Biochemist: The target is the bacterial phosphocarrier protein HPr: MAYSDKDISKDAVIVNELGLHARSAAKIAEVARHAKSNVWIIKGSEKVDAKSIIDMLTLGCTKGSNITIKIDCQPDIEVLDRIVRLVESGFGE

The starting binder is a nanobody: QLQLVESGGGLVQAGGSMRLSCAASRNVDFPERGWHRQAPGKQRELVAKIIGETIYYADSVKGRFTISRDNTKNTVYLQMNSLKVEDTAVYYCAAFSLDLMKLYWGQGTQVTVSS

Predicted complex (target, then binder):
């Protein structure tokens, strides 16, 4: 079933030295798993499933990368905000 | 040294079927496994994946392809039915290990679908 055009997204910058690597991708995936619908990480024209560690590792986000975190439905806003906070905190690294 | 080895590719007529296998050389837990493909001149794209007990398919293969696994053989399969010329690509398996914190890729196996 298609969602309306009321997608919600927020931008963030990768700030930790290792970027979006195995441990940081695993942290995002754990939070994203709580979402009721899809959660996306977007870098430039590439869009990947934030529930998938493999997908996120293929995206190639290094320190300084600009990414967008996007949810497909508004009830997942808490998940979006948690992921943004993870990114902005440098994944606790 | 842990390796993923794909097999089962080859030449098949459009409308045909083919099964790919991807065996891991060691018994390591892989919470996430999947198949990707890359056609000539195109970017690698997701085909199917298993995350825990959940299975996902790309829209282009839904209803035609089935991913499955046999943990006793450390093997994941991709059953491809109703093949189209557009399915022609090198197929790669991927697996992520939380214990090793590492992503593994297979060497790839060619699938060629002729009209």
């Amino acid at each position: 079933m298609a969602y309306s055009d009321k997608d919600i997204s927020k931008d963030a910058v990768i700030v930790n030295e290792l970027g979006l690597h195995a441990r940081s991708a695993a942290k995002i995936a754990e939070v994203a798993r709580h979402a009721k619908s899809n959660v996306w990480i977007i870098k430039g024209s590439e869009k990947v499933d934030a529930k998938s560690i493999i997908d996120m590792l293929t995206l190639g986000c290094t320190k300084g990368s600009n990414i967008t975190i996007k949810i497909d439905c508004q009830p997942d806003i808490e998940v979006l905000d948690r992921i943004v906070r993870l990114v902005e905190s440098g994944f606790g690294e | 040294q842990l390796q993923l080895v794909e097999s089962g590719g080859g030449l098949v007529q459009a409308g045909g079927s083919m099964r790919l296998s991807c065996a891991a050389s060691r018994n390591v837990d892989f919470p996430e496994r999947g198949w990707h493909r890359q056609a000539p001149g195109k970017q690698r794209e997701l085909v199917a994946k298993i995350i825990g007990e959940t299975i996902y398919y790309a829209d282009s293969v839904k209803g035609r392809f089935t991913i499955s696994r046999d943990n006793t053989k450390n093997t994941v399969y991709l059953q491809m039915n109703s093949l189209k010329v557009e399915d022609t690509a090198v197929y790669y398996c991927a697996a992520f290990s939380l214990d090793l914190m590492k992503l593994y890729w297979g060497q790839g196996t060619q699938v060629t679908v002729s009209s």

Where do they meet?

Structural biologist: All structures and outcomes here are computed, not measured, and reflect how a prediction model rates each variant's interface. Numbering is sequential along each chain, not by antibody convention.

HPr offers a hydrophobic helical patch of Ala22, Ile53, Ile54 and Leu57, covered by the nanobody's CDR3. Beside it, HPr's polar Asp49, Ser52 and Asp55 face CDR1 and CDR2.

Biochemist: The first trial is K49H+I51E+A94F+A95I. What happens?

Structural biologist: Binder Lys49 forms salt bridges with HPr's Asp49 and Asp55, Ile51 rests on its Ser52, and Ala94 and, marginally, Ala95 touch its Ile54. The modelled interface deteriorates sharply. No reliable pose emerges, so I can't single out a cause.

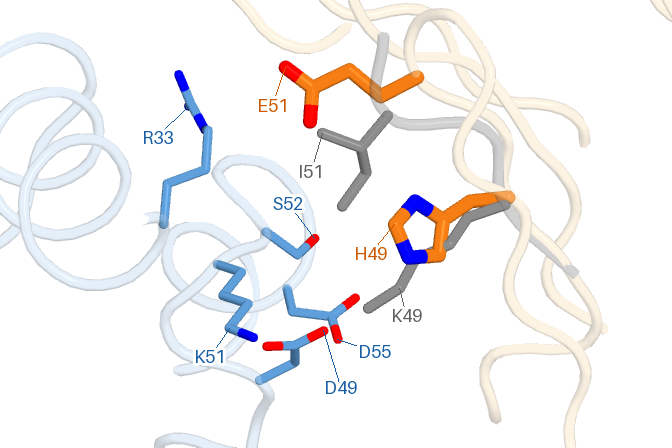
K49H+I51E on the parent's pose near HPr's Asp49, Ser52 and Asp55, with old side chains gray, new ones orange and target residues blue. In every panel, a dashed line is a polar contact in that particular model; only those that persist from model to model count as bonds in the text.

Biochemist: And E32W+R33L+A95I+L98I?

Structural biologist: Binder Glu32 hydrogen-bonds to HPr's Ser52 and the backbone of its Ile53 and Ile54, while the other three only graze the target. By the model, this variant is far less likely to bind and has no dependable placement. Losing those hydrogen bonds may contribute.

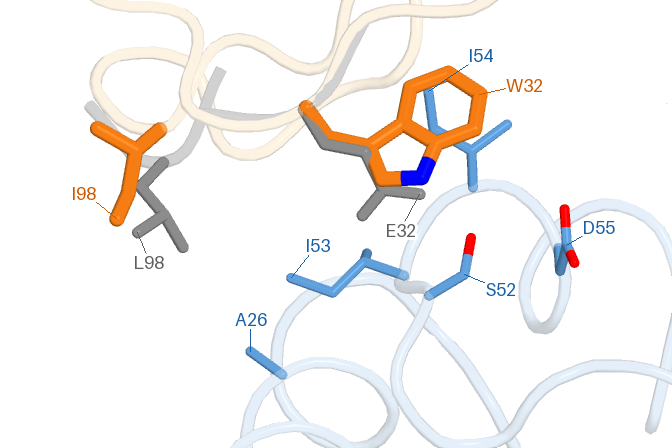
E32W+L98I on the parent's pose, with HPr's Ala26, Ser52, Ile53 and Ile54.

Biochemist: What about K49Y alone?

Structural biologist: It replaces the lysine that pairs with both HPr aspartates, and it is predicted to stabilize the complex, giving a new parent sequence. Binder Tyr49 hydrogen-bonds to target Asp49 and lies against it and Ser52. The binder's framework also gains contacts: Gln43 with HPr's Glu46, Leu46 with its Asp55, and Trp105 with its Ile54. The ring may let that whole face sit better.

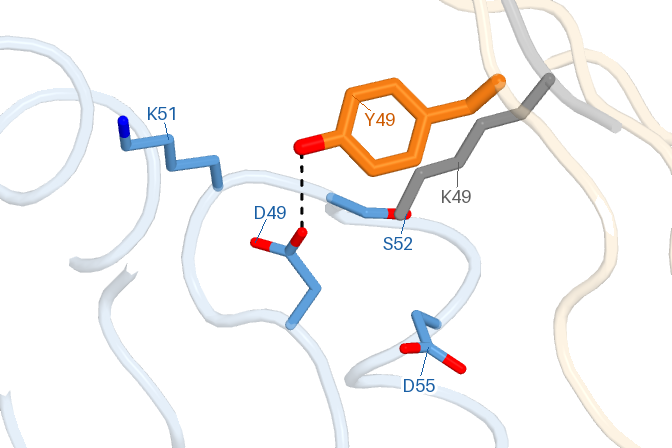
K49Y beside HPr's Asp49, Ser52 and Asp55.

Biochemist: From that parent, what does E32K+I51F+F96P+L103K do?

Structural biologist: Binder Glu32 holds its hydrogen bonds, Ile51 hardly reaches HPr, and Phe96 and Leu103 cover the hydrophobic patch. The substitutions are predicted to destabilize the complex severely, leaving no trustworthy pose. Reversing a charge while stripping nonpolar cover could harm both parts of the site.

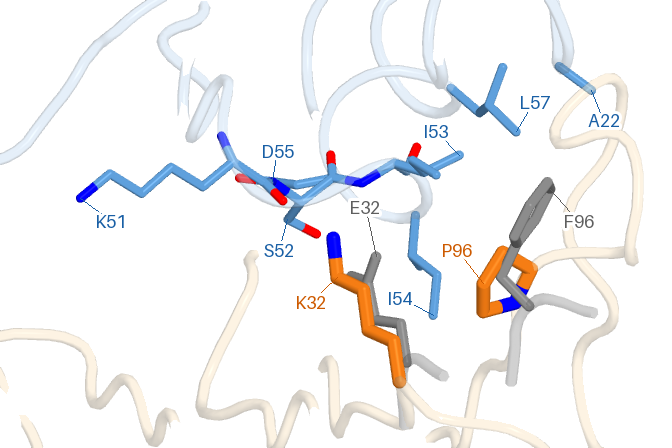
E32K+F96P on the parent's pose, with HPr's Ala22, Ser52, Ile53, Ile54 and Leu57.

Biochemist: How does D29E+Y49K+E53D+Y56T fare?

Structural biologist: Binder Asp29 and Glu53 have no lasting contacts, Tyr49 bonds to HPr's Asp49, and Tyr56 leans on its Trp40. The modelled interface rates about the same, so the parent sequence stays. Lys49 regains both salt bridges, while the Trp40 contact and binder Leu46's packing disappear. Gains and losses may cancel.

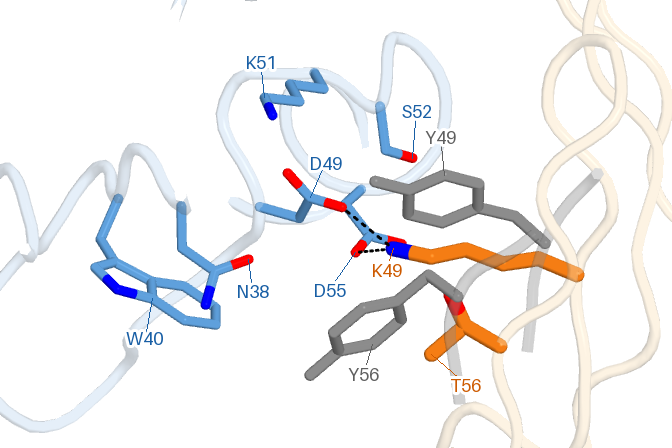
Y49K+Y56T near HPr's Trp40, Asp49 and Asp55.

Biochemist: And E32F by itself?

Structural biologist: This removes the glutamate bonded to HPr's Ser52 and the adjoining backbone. Binding becomes far less likely, by the model, which cannot place the nanobody with confidence. A carboxylate can accept hydrogen bonds from exposed backbone amides at the start of a helix. That is probably Glu32's role, and phenylalanine cannot fill it.

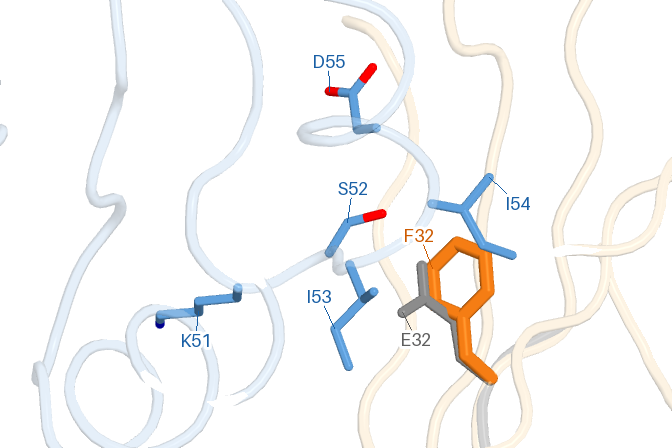
E32F on the parent's pose, beside HPr's Ser52, Ile53 and Ile54.

Biochemist: What does L103A do?

Structural biologist: Binder Leu103 sits against HPr's Ile54 and Leu57. With alanine the modelled interface improves, and this becomes the parent sequence. Ala103 only brushes those residues, so the contacts don't explain the gain. Perhaps a smaller side chain eases crowding around CDR3.

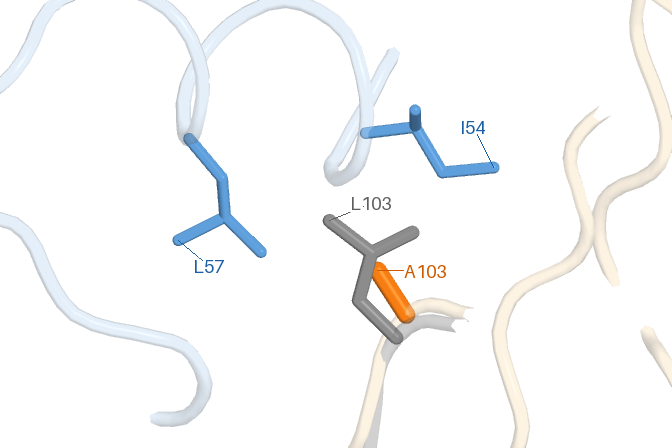
L103A opposite HPr's Ile54 and Leu57.

Biochemist: What about Y56T on its own?

Structural biologist: Binder Tyr56 contacts HPr's Trp40. The variant is about as likely to bind, by the model, and isn't carried forward. Thr56 just grazes target Asp49, and a salt bridge that binder Glu32 makes to target Arg33 in this parent is lost. Neither that bridge nor the aromatic contact seems essential.

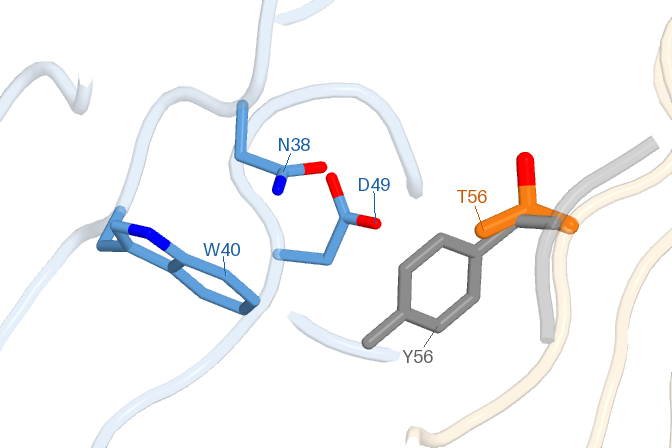
Y56T with HPr's Asn38, Trp40 and Asp49.

Biochemist: Next is Y49F+I51T+Y56F+F96M.

Structural biologist: In the parent, binder Tyr49 bonds to HPr's Asp49, Ile51 now rests on its Arg33, Tyr56 meets its Trp40, and Phe96 covers its Ala22, Ile53 and Ile54. The modelled interface deteriorates badly, with no convincing pose. Each substitution looks mild, but losing Tyr49's hydroxyl or Phe96's broad ring could matter. Their effects can't be separated here.

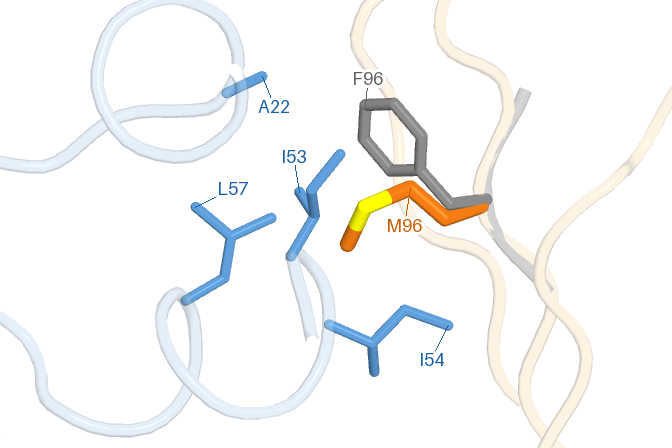
F96M on the parent's pose, with HPr's Ala22, Ile53, Ile54 and Leu57.

Biochemist: And I51E alone?

Structural biologist: Binder Ile51 lies against HPr's Arg33. Glutamate is predicted to destabilize the complex greatly. One might expect a salt bridge, but no reliable pose forms. Possibly another carboxylate is unwelcome near binder Glu32 and the target's aspartates.

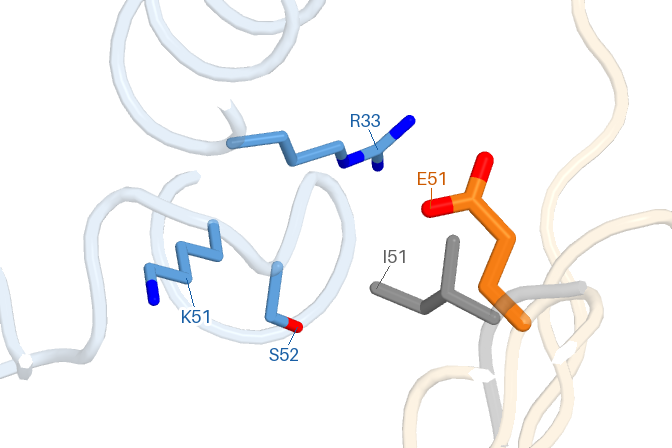
I51E on the parent's pose, near HPr's Arg33, Lys51 and Ser52.

Biochemist: What comes of E32Y+A95F+F96W+M101F?

Structural biologist: Binder Glu32 bonds to the start of HPr's helix, Ala95 grazes its Ile54, Phe96 covers the patch, and Met101 meets its Ala22 and Arg23. By the model, the variant is less likely to bind. It docks differently, with Tyr32 on HPr's Ile53, Ile54 and Leu57, Trp96 on its His21, Ala22 and Leu57, and Phe101 on its Gly60, Cys61 and Thr62. The added aromatic packing apparently doesn't make up for the original arrangement.

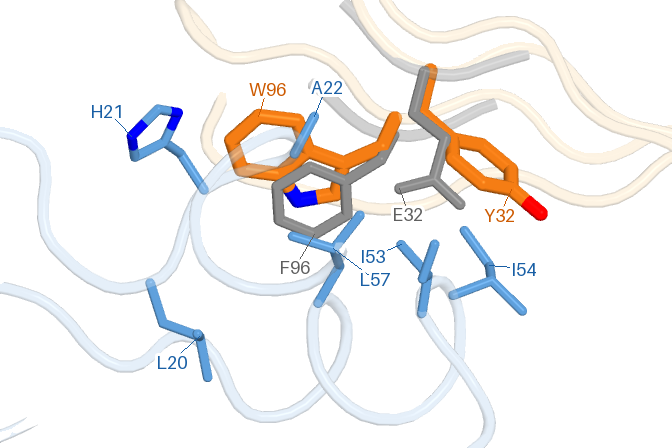
E32Y+F96W near HPr's His21, Ala22, Ile53, Ile54 and Leu57, with the parent laid onto the new pose.

Biochemist: How about R33K+E53D+I55A+Y56T?

Structural biologist: The binder's Arg33, Glu53 and Ile55 make no consistent target contact, and Tyr56 touches HPr's Trp40. Together the substitutions are predicted to stabilize the complex, and all four enter the parent sequence. Only Thr56 reaches HPr, faintly, at Asp49. Elsewhere, binder Phe96 gains target Leu57, and binder His36 leaves target Asp55. The benefit is probably indirect, and since Y56T alone was neutral, it likely involves at least one of the others.

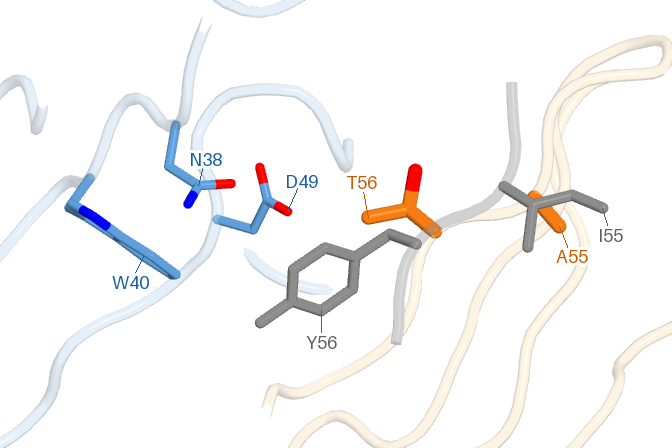
Y56T+I55A with HPr's Asn38, Trp40 and Asp49.

Biochemist: Then K33R+Y49K+A55L+T56Y?

Structural biologist: Of these binder residues, only Tyr49 engages HPr firmly, at Asp49 and Ser52. The modelled interface deteriorates steeply. Lys49 bridges both aspartates, but binder Gln43 and Leu46 lose their packing, and Glu32 ends up near the like-charged target Asp55. Those shifts may outweigh the salt bridges.

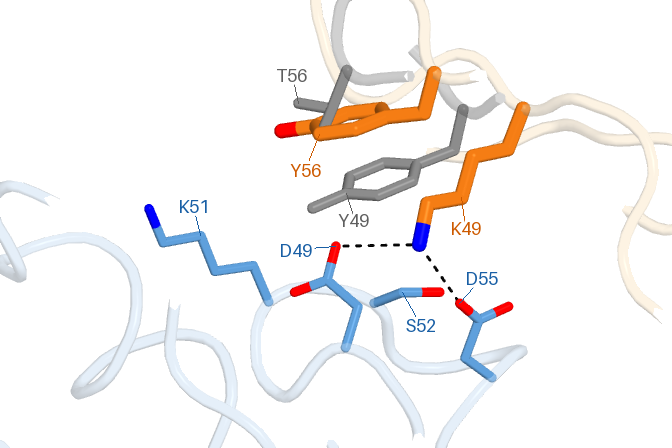
Y49K+T56Y near HPr's Asp49, Ser52 and Asp55.

Biochemist: What does Y49R do?

Structural biologist: It replaces the same ring on HPr's Asp49 and Ser52, and the model finds binding far less likely. Arginine keeps that packing and pairs with both aspartates, yet the Gln43 and Leu46 contacts vanish again. Matching charges here seems to cost the framework its fit.

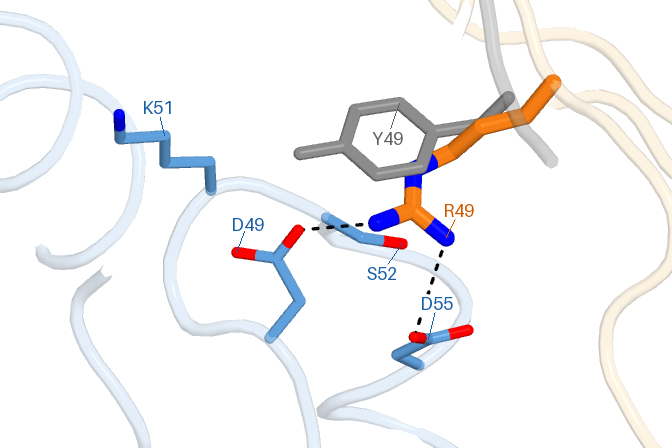
Y49R facing HPr's Asp49, Ser52 and Asp55.

Biochemist: And Y49K alone?

Structural biologist: Giving up the tyrosine and its hydrogen bond to HPr's Asp49 is predicted to destabilize the complex, though less than with arginine. The salt bridges return, but the same framework contacts go, binder Phe96 leaves target Leu57, and Glu32 nears target Asp55. This suggests tyrosine seats the binder better. Lysine's earlier neutral result came with other substitutions and a different parent, which may have masked the cost.

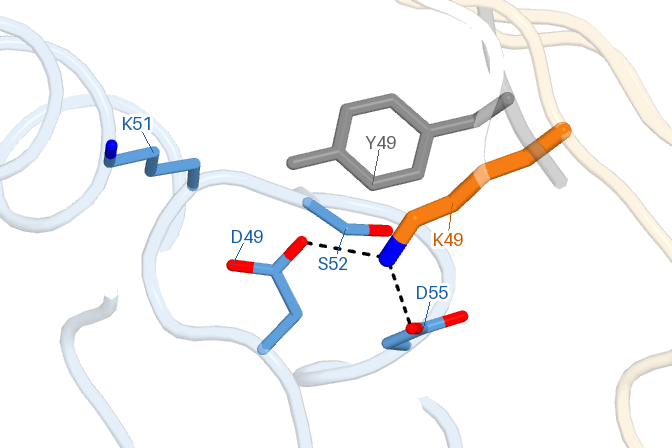
Y49K facing HPr's Asp49, Ser52 and Asp55.

Biochemist: What about E32Y alone?

Structural biologist: Binder Glu32 both hydrogen-bonds to and nestles against HPr's Ser52, Ile53 and Ile54. The modelled interface deteriorates greatly. The pose shifts, and Tyr32 touches the two isoleucines without those bonds, suggesting that packing cannot replace them.

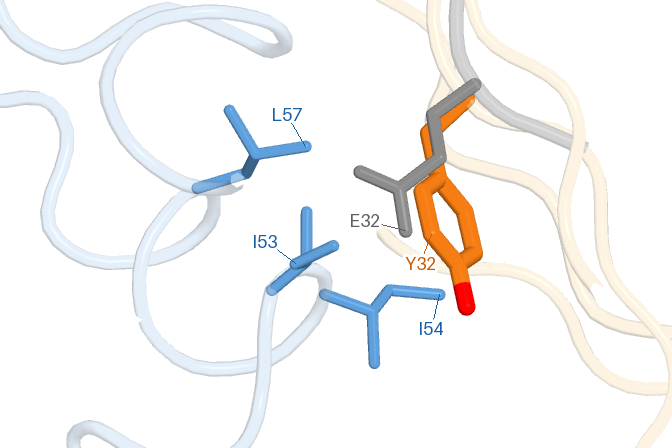
E32Y near HPr's Ile53, Ile54 and Leu57, with the parent laid onto the new pose.

Biochemist: Which design comes out best overall?

Structural biologist: The one carrying R33K+K49Y+E53D+I55A+Y56T+L103A: QLQLVESGGGLVQAGGSMRLSCAASRNVDFPEKGWHRQAPGKQRELVAYIIGDTATYADSVKGRFTISRDNTKNTVYLQMNSLKVEDTAVYYCAAFSLDLMKAYWGQGTQVTVSS

By the model, it is far more likely to bind than the starting nanobody, and its interface is confidently predicted.

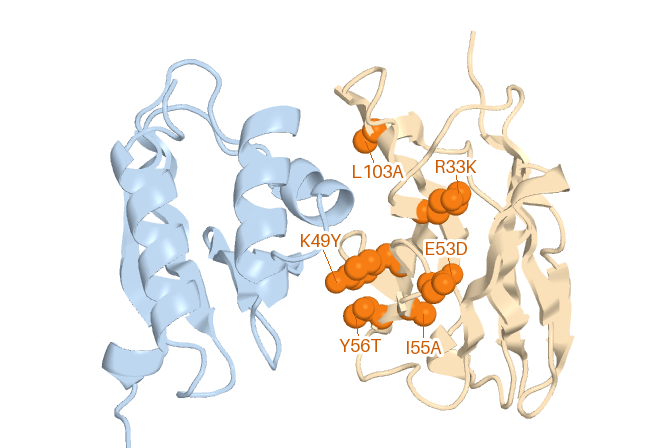
The final complex, with HPr pale blue, the nanobody pale orange and side chains that differ from the start as orange spheres.

Biochemist: So what does HPr want from a binder?

Structural biologist: The predictions favor glutamate at binder position 32, bonding to HPr's Ser52 and the backbone of its Ile53 and Ile54. At 49 they favor tyrosine, which offers target Asp49 both a hydrogen bond and a ring, with framework Gln43 and Leu46 also in contact. The binder's Ala94, Phe96, Met101 and Trp105 supply nonpolar cover on and around the helical patch, though none is tested alone. Position 103 does better with a small alanine than with leucine.

They argue against aromatic residues at 32, glutamate in place of Ile51, and lysine or arginine at 49, however inviting HPr's aspartates look.